# Nanobody mutants against a DUF7344 domain from Halobacteriales

The target was a DUF7344 domain-containing protein from Halobacteriales, an order of salt-loving archaea; the chain used may be one domain of a longer protein. The binder was a nanobody. Every structure here was computed and so was every binding outcome; nothing was measured.

Target sequence: MDLDEVLRAISNRERRFALYYLRERGSSSVERLADVVGTWLAVEDGTAPVDVEERDRLFRALRETHLPELSELGLVDYDPGAGDVSLVPPCGVVDPLLETTAALEQARRVPPSAEAAAARNDDAL

Starting nanobody: QVQLQESGGGLVQAGGSLRLSCAASGSIEDADAITWYRQAPGKQREWVATMPEFRPTRYASSVEGRFTLSRDNAKNTVYLQMNSLKPEDTAVYYCNLLRGTKQYWGQGTQVTVSS

Modelled complex:
């Protein structure tokens, strides 16, 4: 898999968070994956956990779009009949990119001290 | 099946501190997420903080910097340390545990902050 394929594969936020979870657990049912990814995305956005309707949408997106595409690219082993998914052991390029995107997702929060410093800098201009 | 029991609520003056506990009847070590909510009379339930497995703890903006979520896996207990309490923090506080496809709820503990 070349770099363009990897970047295309991980360009979707729901797909990245599914891969983050699978990197920690190795495998999951699609139902559990939808619950956890929904919780993680809501927490990342600083909001309450998602409701049943949004979780069901995420479940369908995983089942019908994300996991089939990740499986076609060789990133996961997806059994749609059983509703189970496993991470394919590491692709050399994919792991460093996911480490970087995970760090960037965390870094997007602006600490209160950084906000205060930015405000003072604006005033000094 | 996991049962959750909150404790540690009470009456405290503004500026004070309380530590809430949430005792689980079973292991919390592999919980997918541990969440605290609160609900004031006549209002919708409000998210307070979530400790996801494998990811950093997040707090609602209204409590960030004042509240700290922690856990003790050996005691199967989660803690919410609440500092610099304000009258707006008055509510019933609920512990929630996500494990697999199930959520478990405690019965709640009342926190009352007097001005």
């Amino acid at each position: 898999m070349d770099l363009d394929e990897v970047l295309r594969a991980i360009s979707n936020r729901e797909r990245r968070f599914a891969l983050y979870y699978l990197r920690e657990r190795g495998s999951s049912s699609v139902e559990r994956l939808a619950d956890v990814v929904g919780t993680w995305l809501a927490v990342e956005d600083g909001t309450a956990p998602v409701d049943v309707e949004e979780r069901d949408r995420l479940f369908r997106a995983l089942r019908e779009t994300h996991l089939p595409e990740l499986s076609e690219l060789g990133l996961v082993d997806y059994d749609p009949g059983a509703g189970d998914v496993s991470l394919v052991p590491p692709c050399g390029v994919v792991d460093p990119l996911l480490e970087t995107t995970a760090a960037l997702e965390q870094a997007r929060r602006v600490p209160p001290s950084a906000e205060a410093a930015a405000a003072r800098n604006d005033d000094a201009l | 099946q996991v049962q959750l029991q909150e404790s540690g609520g009470g009456l405290v003056q503004a500026g004070g501190s309380l530590r809430l506990s949430c005792a689980a009847s079973g292991s919390i070590e592999d919980a997918d997420a541990i969440t605290w909510y609160r609900q004031a009379p006549g209002k919708q339930r409000e998210w307070v903080a979530t400790m996801p497995e494998f990811r950093p703890t997040r707090y609602a903006s209204s409590v960030e910097g004042r509240f700290t979520l922690s856990r003790d896996n050996a005691k199967n207990t989660v803690y919410l340390q609440m500092n610099s309490l304000k009258p707006e923090d008055t509510a019933v506080y609920y512990c929630n545990l996500l494990r697999g496809t199930k959520q478990y709820w405690g019965q709640g503990t009342q926190v009352t902050v007097s001005s």

Both chains are numbered sequentially, so the nanobody numbers do not follow an antibody scheme.

## The site

The site lay mostly on helices, where charged residues (Glu24, Arg25, Glu31, Arg32, Asp35, Arg55, Arg109) sat among greasier ones (Tyr20, Tyr21, Val36, Trp40, Val43). A loop, Gly46 to Pro49, formed one edge.

In the starting model, binder Trp47 and Tyr37, both framework residues, covered that loop. In CDR1, binder Asp32 formed a salt bridge with target Arg32. In CDR2, Glu53 paired with target Arg25, Phe54 lay over Glu24, Arg25 and Trp40, and Arg55 paired with Glu44. CDR3 contributed little beyond Thr101 against target Glu31. Each mutant below is compared with the parent, meaning the best design up to that point.

## P56Y and T101Y

This mutant carried a CDR2 replacement, P56Y, and a CDR3 replacement, T101Y. In the parent, Pro56 rested on target Gln106 and Thr101 on target Glu31.

The binder was changed at both positions, and the predicted consequence for binding was severe impairment. The parent was kept. The model gave no trustworthy placement for either tyrosine. Two bulky aromatic rings may have been too large for places held by small side chains, but the pair was not separated.

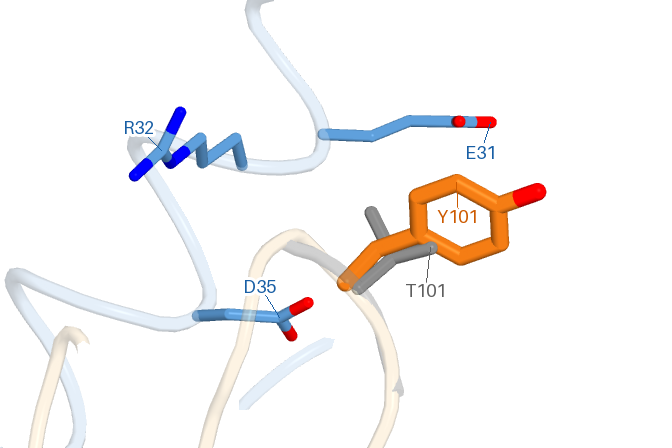
T101Y laid onto the parent's pose, near target Glu31, Arg32 and Asp35, with the old side chain in gray, the new one in orange and target residues in blue. These views use one predicted model apiece and draw its polar contacts as dashes; the text follows the consensus of the predictions, so the two can differ.

## F54R and G100V

Phe54, in CDR2, covered target Glu24, Arg25 and Trp40. Gly100, in CDR3, made only slight contact with target Arg32 and Asp35. The replacements were F54R and G100V.

The affinity of this double mutant was estimated to be far lower than the parent's, so the parent stayed. Neither new side chain could be placed reliably. One plausible problem is that Arg54 brought a positive charge towards target Arg25 while giving up the aromatic ring over Trp40. The part played by Val100 is unknown.

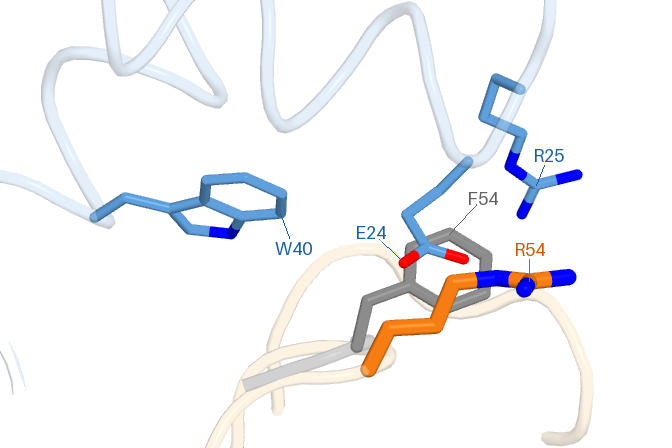
F54R laid onto the parent's pose, with target Glu24, Arg25 and Trp40.

## G100P and T101G

Two neighbors in CDR3 changed together: G100P, at a position with slight contact to target Arg32 and Asp35, and T101G, which removed the side chain resting on target Glu31.

The modeled complex suggested that the pair tightened binding greatly relative to the parent, and this mutant became the new parent. Pro100 now lay against target Arg32, while Gly101 just reached Asp35. Binder Thr35 gained contact with target Pro49, though Pro56 lost Gln106 and Arg58 lost its packing on Arg109. A compact nonpolar ring beside a residue with no side chain may have let CDR3 sit closer, but the contacts alone do not account for so large a gain.

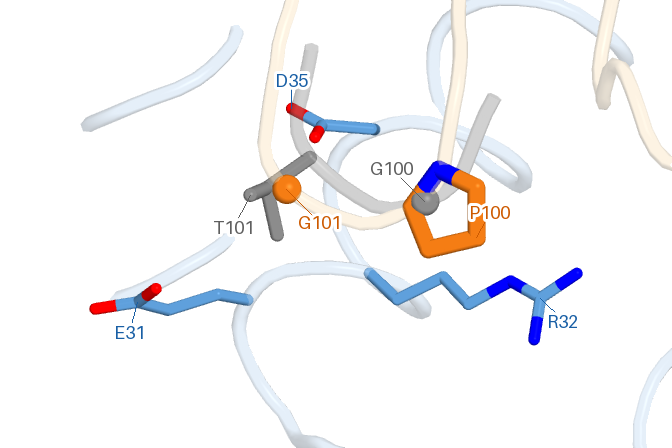
G100P and T101G beside target Glu31, Arg32 and Asp35.

## T50V and F54H

Both replacements were in CDR2. Thr50 packed against target Val43, and Phe54 still covered Glu24, Arg25 and Trp40. The mutant carried T50V and F54H.

The complex with this mutant was predicted to bind far less tightly than the parent's, and the parent was retained. No dependable pose emerged for either residue. Histidine is smaller and more polar than phenylalanine, so it may have covered Trp40 less well; whether Val50 also did harm cannot be told.

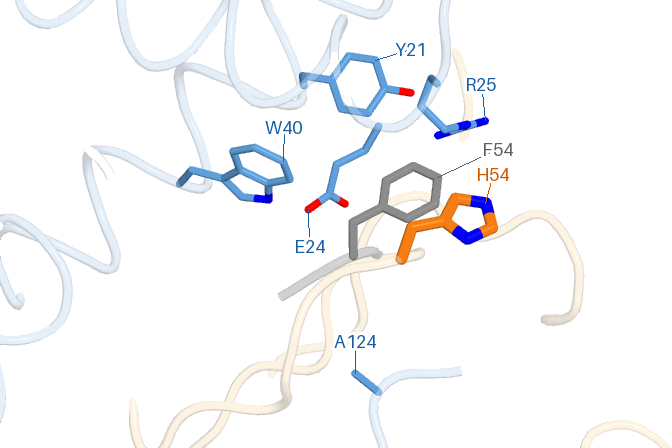
F54H near target Tyr21, Glu24, Arg25, Trp40 and Ala124.

## D32E, L98V and P100N

Asp32, in CDR1, formed a salt bridge with target Arg32 and packed on Val36. In CDR3, Leu98 lay against target Asp35 and Pro100 against Arg32. The replacements were D32E, L98V and P100N.

For this triple mutant the expected effect on binding was strong impairment, and the parent was unchanged. Glu32 kept the salt bridge, and its backbone hydrogen-bonded to Trp40. Val98 moved to target Thr39, however, and Asn100 made only glancing contact with Arg32 and Asp35. The whole pose shifted: Arg55 and Pro56 reached Phe17 and Gln106, while Thr35 lost Pro49 and Trp47 lost Gly46 and Thr47. Glutamate has aspartate's charge but is longer, which may have helped push the binder out of register.

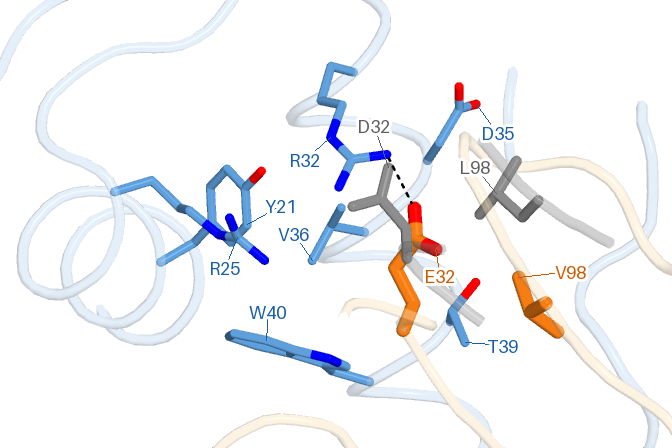
D32E and L98V among target Tyr21, Arg25, Arg32, Asp35, Val36, Thr39 and Trp40.

## T35S and E53H

Thr35, in CDR1, packed on target Pro49. Glu53, in CDR2, held a salt bridge with target Arg25. This mutant combined T35S with E53H.

Its affinity was estimated to be far below the parent's, and it was not carried forward. Ser35 had no lasting contact, and His53 only grazed Arg25 and Trp40. The pose moved, and Trp47 lost Thr47, Ala48 and Pro49. New polar links appeared, with Asp30 (through its backbone) and Asp32 reaching Arg25 and Arg58 pairing with Glu44, yet they did not rescue the prediction. Losing the full negative charge of Glu53 opposite Arg25 is a likely contributor.

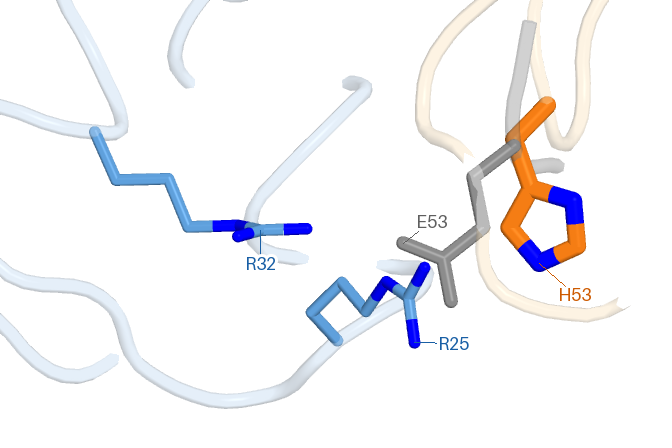
E53H with target Arg25 and Arg32.

## D32F, F54H and P100K

This mutant replaced three contact residues: Asp32, paired with target Arg32; Phe54, over Glu24, Arg25 and Trp40; and Pro100, against Arg32. The replacements were D32F, F54H and P100K.

The modeled complex suggested much looser binding than the parent's, and the parent stood. The model could not settle any of the three new side chains. Around target Arg32, the binder had exchanged a negative charge for a neutral ring and added a positive lysine, a change that probably favored repulsion. The three effects cannot be told apart.

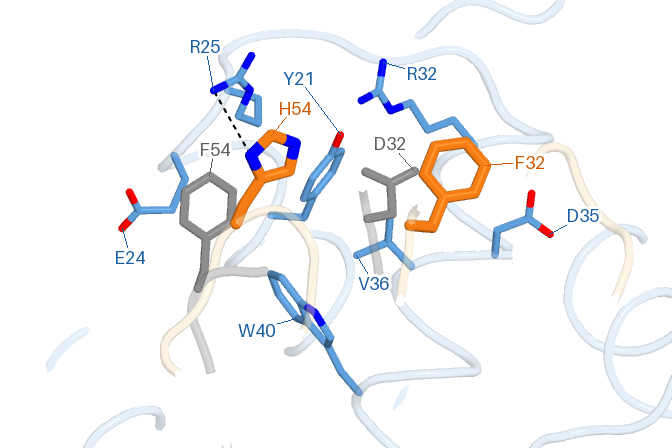
D32F and F54H with target Tyr21, Glu24, Arg25, Arg32, Asp35, Val36 and Trp40.

## D30E and F54Y

Asp30, in CDR1, made faint contact with target Arg25 and Arg32, while Phe54 kept its place over Glu24, Arg25 and Trp40. Both replacements, D30E and F54Y, were conservative.

The complex was nevertheless predicted to bind far less tightly than the parent's, which remained in place. Tyr54 still packed on Glu24 and Trp40 but no longer on Arg25, and Glu30 only brushed Arg25. Asp32 gained a salt bridge with Arg25, while Thr35 lost Pro49. These modest changes do not explain so large a drop.

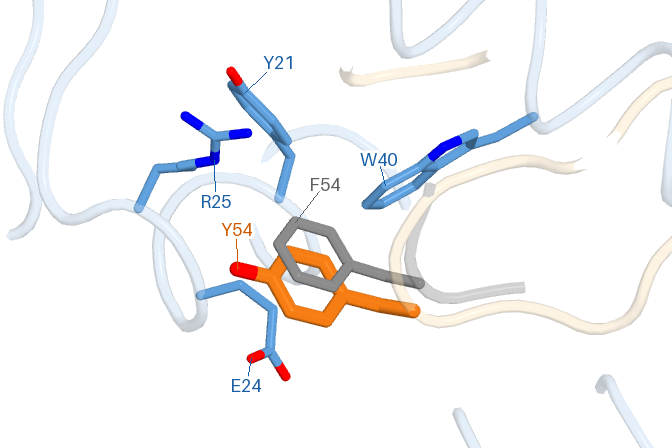
F54Y near target Tyr21, Glu24, Arg25 and Trp40.

## P52R and G101A

Pro52, in CDR2, packed on target Val43. Gly101, in CDR3, lay just within reach of Asp35. The replacements were P52R and G101A.

What followed for predicted binding was pronounced impairment, and the parent was kept. Neither position had a believable pose. Arg52 put a long, charged chain where a compact nonpolar one had met Val43, which may have been unfavorable. Even the small methyl group of Ala101 cannot be cleared of blame.

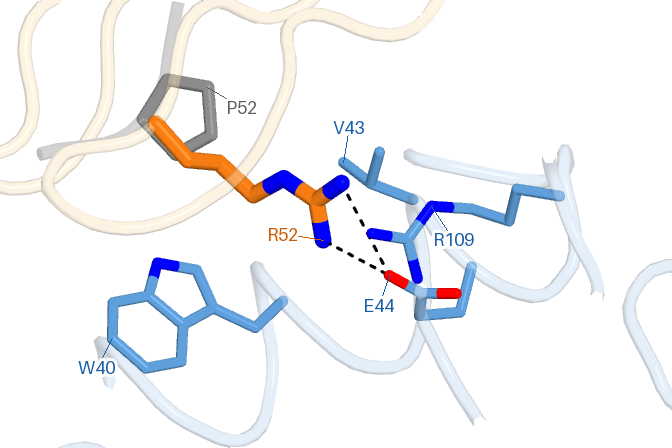
P52R with target Trp40, Val43, Glu44 and Arg109.

## D30E, R55V and P100Q

D30E returned here with two other replacements. Arg55, in CDR2, packed on target Trp40 and formed a salt bridge with Glu44; R55V removed its charge. P100Q altered the proline resting on target Arg32.

The triple mutant's affinity was estimated to be far lower than the parent's, so the parent carried on. All three new residues lacked a reliable placement. Valine is too short and uncharged to replace the salt bridge to Glu44, a reasonable partial explanation, though the other two changes may also have mattered.

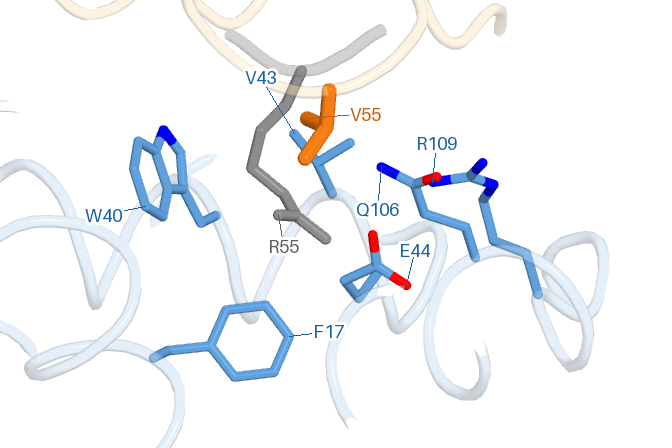
R55V with target Phe17, Trp40, Val43, Glu44, Gln106 and Arg109.

## F54D and G101N

Phe54 was again altered, this time by F54D, which put a short acidic side chain over Glu24, Arg25 and Trp40. G101N added a polar side chain at the glycine near target Asp35.

The modeled complex suggested far weaker binding than the parent's, and the mutant was dropped. No firm position was found for either residue. Asp54 could in principle attract Arg25, but it would also face the like charge of Glu24 and offer little to cover Trp40. Asn101 may have contributed as well.

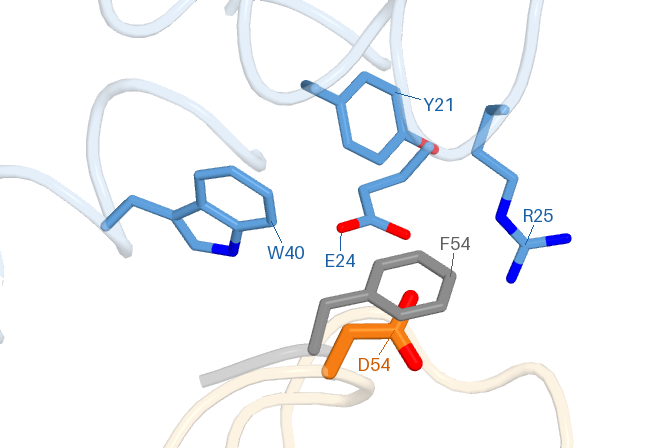
F54D laid onto the parent's pose, with target Tyr21, Glu24, Arg25 and Trp40.

## F54L, R58K and P100N

Phe54 still covered Glu24, Arg25 and Trp40. Arg58, in CDR2, packed on target Val43 and Gly46 and hydrogen-bonded to the backbone of Val43 and Glu44, but sat close to the like-charged Arg109. Pro100 rested on Arg32. The replacements were F54L, R58K and P100N.

The complex was predicted to bind more tightly than the parent's, and this triple mutant became the parent. Leu54 kept all three contacts and added Tyr21. Lys58 kept only Val43. Asn100 hydrogen-bonded to Ser29 and to the backbone of Arg32, while its own backbone bonded to Asp35. The pose shifted, bringing Asp32 against Arg32 and Asp35, but binder Arg55 lost its salt bridge with Glu44. The polar side chain of Asn100 probably helped in this pose; it had only glancing contacts in the earlier mutant containing P100N. No single replacement can take the credit.

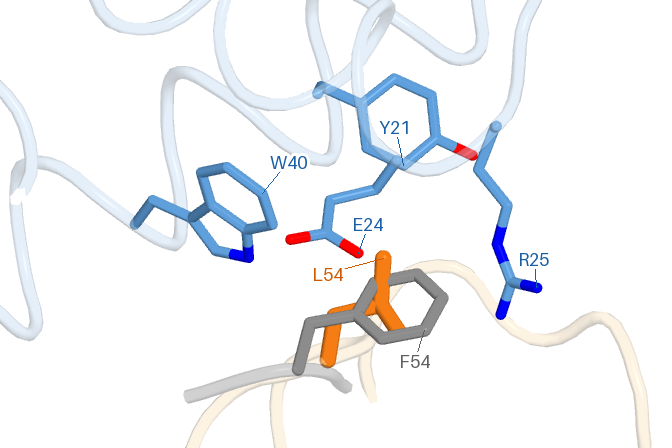
F54L among target Tyr21, Glu24, Arg25 and Trp40.

## D30W and L98M

In the new parent, the backbone of Asp30 hydrogen-bonded to target Arg32, and Leu98 packed on Asp35. This mutant carried D30W and L98M.

For predicted binding the result was impairment, plain but not extreme, and the parent was retained. Trp30 kept the backbone hydrogen bond, and Met98 still packed on Asp35. The listed contacts therefore offer no explanation.

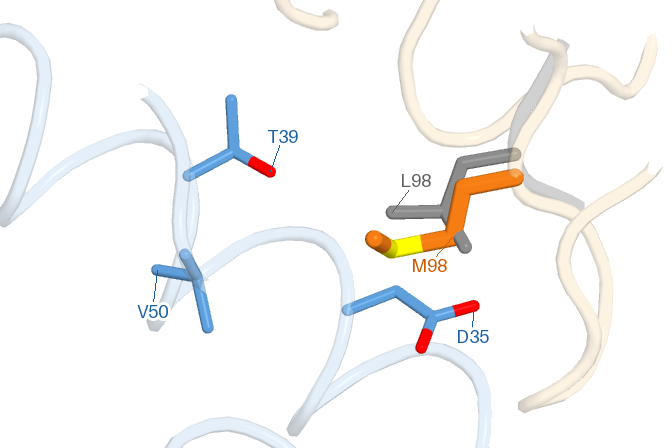
L98M with target Asp35, Thr39 and Val50.

## D30N, A31L and L98F

Asp30 again supplied its backbone hydrogen bond to target Arg32, Ala31 touched the same arginine lightly, and Leu98 packed on Asp35. The replacements were D30N, A31L and L98F.

This mutant's estimated affinity was far lower than the parent's, which stayed in use. Asn30 and Leu31 made only weak contact with Arg32, and Phe98 left Asp35 for Val50. Tyr37 gained Pro49, but Asp32 lost its packing on Arg32, and Trp47 lost Thr47 and Pro49. The larger ring of Phe98 may have disturbed the fit, although all three changes were made at once.

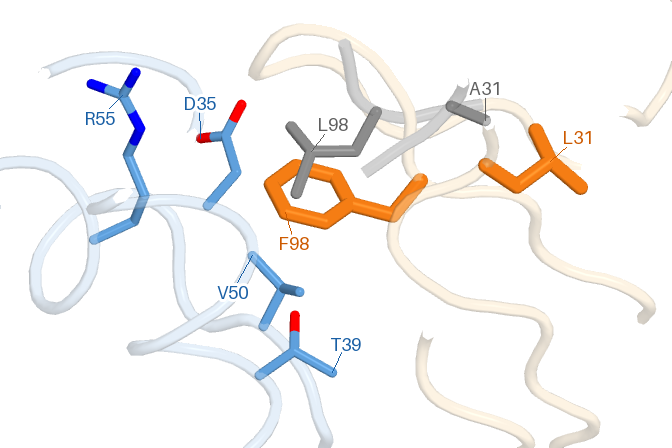
A31L and L98F near target Asp35, Thr39, Val50 and Arg55.

## R99N and Q103E

Both replacements were in CDR3, at positions doing little. Arg99 scarcely met target Asp35, and Gln103 scarcely met Val52. The mutant carried R99N and Q103E.

The modeled complex suggested tighter binding than the parent's, and this mutant became the new parent. Asn99 hydrogen-bonded to target Arg32, and Glu103 formed a salt bridge with target Arg55. Leu98 also packed on that arginine, while Pro52 lost Thr39. Less positive charge and more negative charge facing two target arginines probably helped, with the split between the replacements unknown.

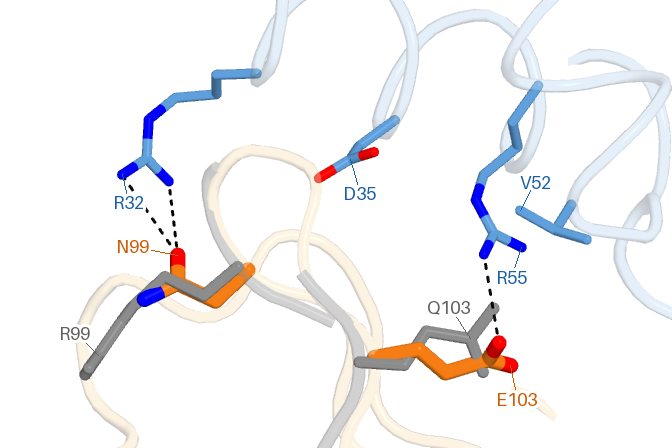
R99N and Q103E with target Arg32, Asp35, Val52 and Arg55.

## L54T and L98R

Leu54 covered target Tyr21, Glu24, Arg25 and Trp40, and Leu98 packed on Asp35 and Arg55. The replacements were L54T and L98R.

The complex was predicted to bind less tightly than the parent's, and the parent was kept. Thr54 exchanged its broad packing for a hydrogen bond to Glu24. Arg98 hydrogen-bonded to the backbone of Val50, and the salt bridge from Glu103 to target Arg55 was lost. Pro52 regained Thr39, and binder Arg55 no longer crowded Arg109. The smaller, more polar Thr54 likely covered the greasy patch less well, but Arg98 may share the blame.

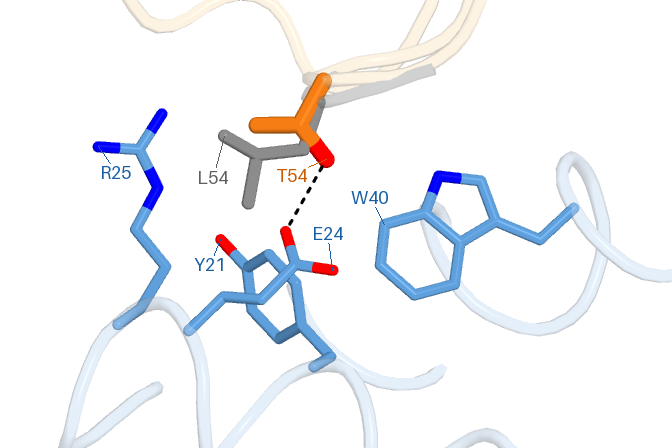
L54T with target Tyr21, Glu24, Arg25 and Trp40.

## T35E and G101S

Thr35 packed on target Pro49, and Gly101 hydrogen-bonded to Asp35 through its backbone. T35E introduced a charge, and G101S a small polar side chain.

The predicted effect on binding was heavy impairment, and the parent was not displaced. Glu35 kept no stable contact. Ser101 hydrogen-bonded to Asp35 and target Arg55, yet Trp47 lost Gly46 and Thr47, and Thr50 lost Pro49. A charged side chain is poorly suited to packing on proline, which may have loosened this edge.

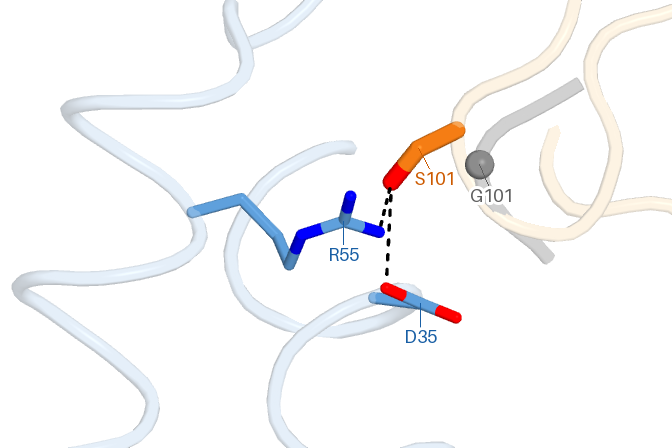
G101S with the old binder laid onto the new pose, near target Asp35 and Arg55.

## E53L and R55M

Glu53 packed on and hydrogen-bonded to target Tyr21, formed a salt bridge with Arg25, and used its backbone to bond to Trp40. Binder Arg55 packed on Trp40, close to the like-charged Arg109. The replacements were E53L and R55M.

This mutant's affinity was estimated to be far lower than the parent's, so the parent held. Leu53 kept the backbone bond to Trp40 but otherwise turned to Val36, and Met55 packed on Trp40 and Leu125. The pose shifted. Asp30 now paired with Arg25, Lys58 hydrogen-bonded to the backbone of Val43 and Leu98 reached Pro49, but Asp32 lost its packing on Arg32, Asp35 and Val36. Leucine cannot replace Glu53's charge opposite Arg25, a probable part of the loss.

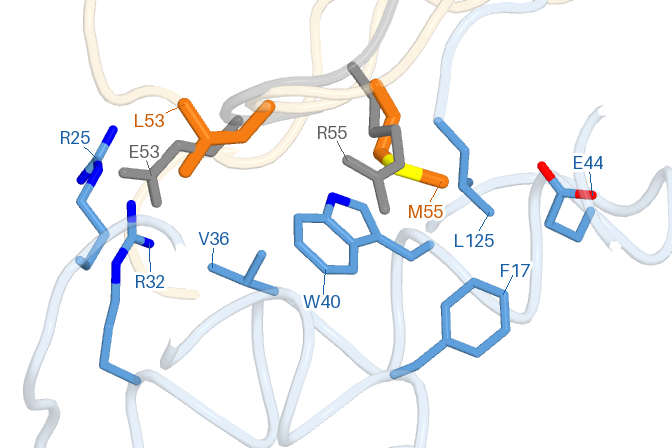
E53L and R55M with target Phe17, Arg25, Arg32, Val36, Trp40, Glu44 and Leu125.

## The best design

The best predicted design was the R99N and Q103E mutant. Relative to the start, it carried Leu54, Lys58, Asn99, Asn100, Gly101 and Glu103, and its binding was predicted to be far stronger.

Best design: QVQLQESGGGLVQAGGSLRLSCAASGSIEDADAITWYRQAPGKQREWVATMPELRPTKYASSVEGRFTLSRDNAKNTVYLQMNSLKPEDTAVYYCNLLNNGKEYWGQGTQVTVSS

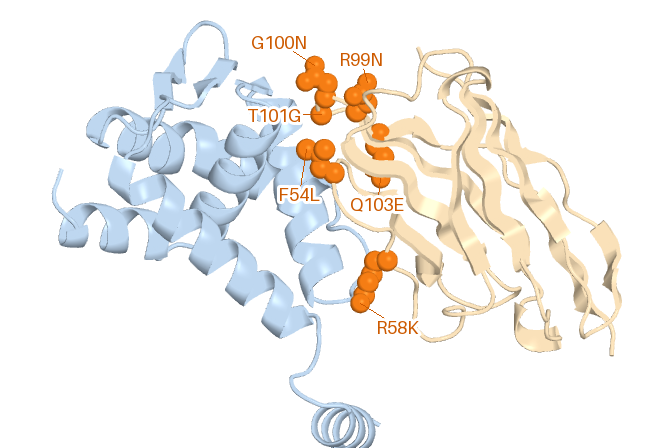
The whole complex, with the target in pale blue, the binder in pale orange and the side chains that differ from the start shown as orange spheres.

## What this target wants from a binder

The predictions favor acidic side chains facing the target's arginines. Binder Asp32 and Glu53 met Arg32 and Arg25, and every mutant that altered either one fared much worse, always alongside other changes. Even glutamate at 32 was in a losing mutant, so length may matter as well as charge. Glu103, facing target Arg55, appeared in a winning pair.

Position 54 needs a nonpolar side chain over Tyr21, Glu24, Arg25 and Trp40. Phenylalanine served, and leucine was part of an improvement; arginine, histidine, aspartate, threonine and even tyrosine all appeared in weaker mutants. Leucine is also the safest choice at 98, where valine, methionine, phenylalanine and arginine each accompanied a loss.

In CDR3, glycine is favored at 101: tyrosine, alanine, asparagine and serine all came with large losses. Asparagine at 100 depends on its surroundings, since it featured in both a losing and a winning mutant. Asparagine at 99 suits Arg32.

Around the Gly46 to Pro49 loop, Trp47 and Thr35 are best left alone, the latter because serine and glutamate both coincided with lost Trp47 contacts. Pro52 and binder Arg55 also look worth keeping, while lysine is acceptable at 58. What to avoid is added positive charge near Arg25 and Arg32, polar groups over Trp40, and bulk at 101. Because every mutant combined replacements, these are leanings rather than proven rules for single positions.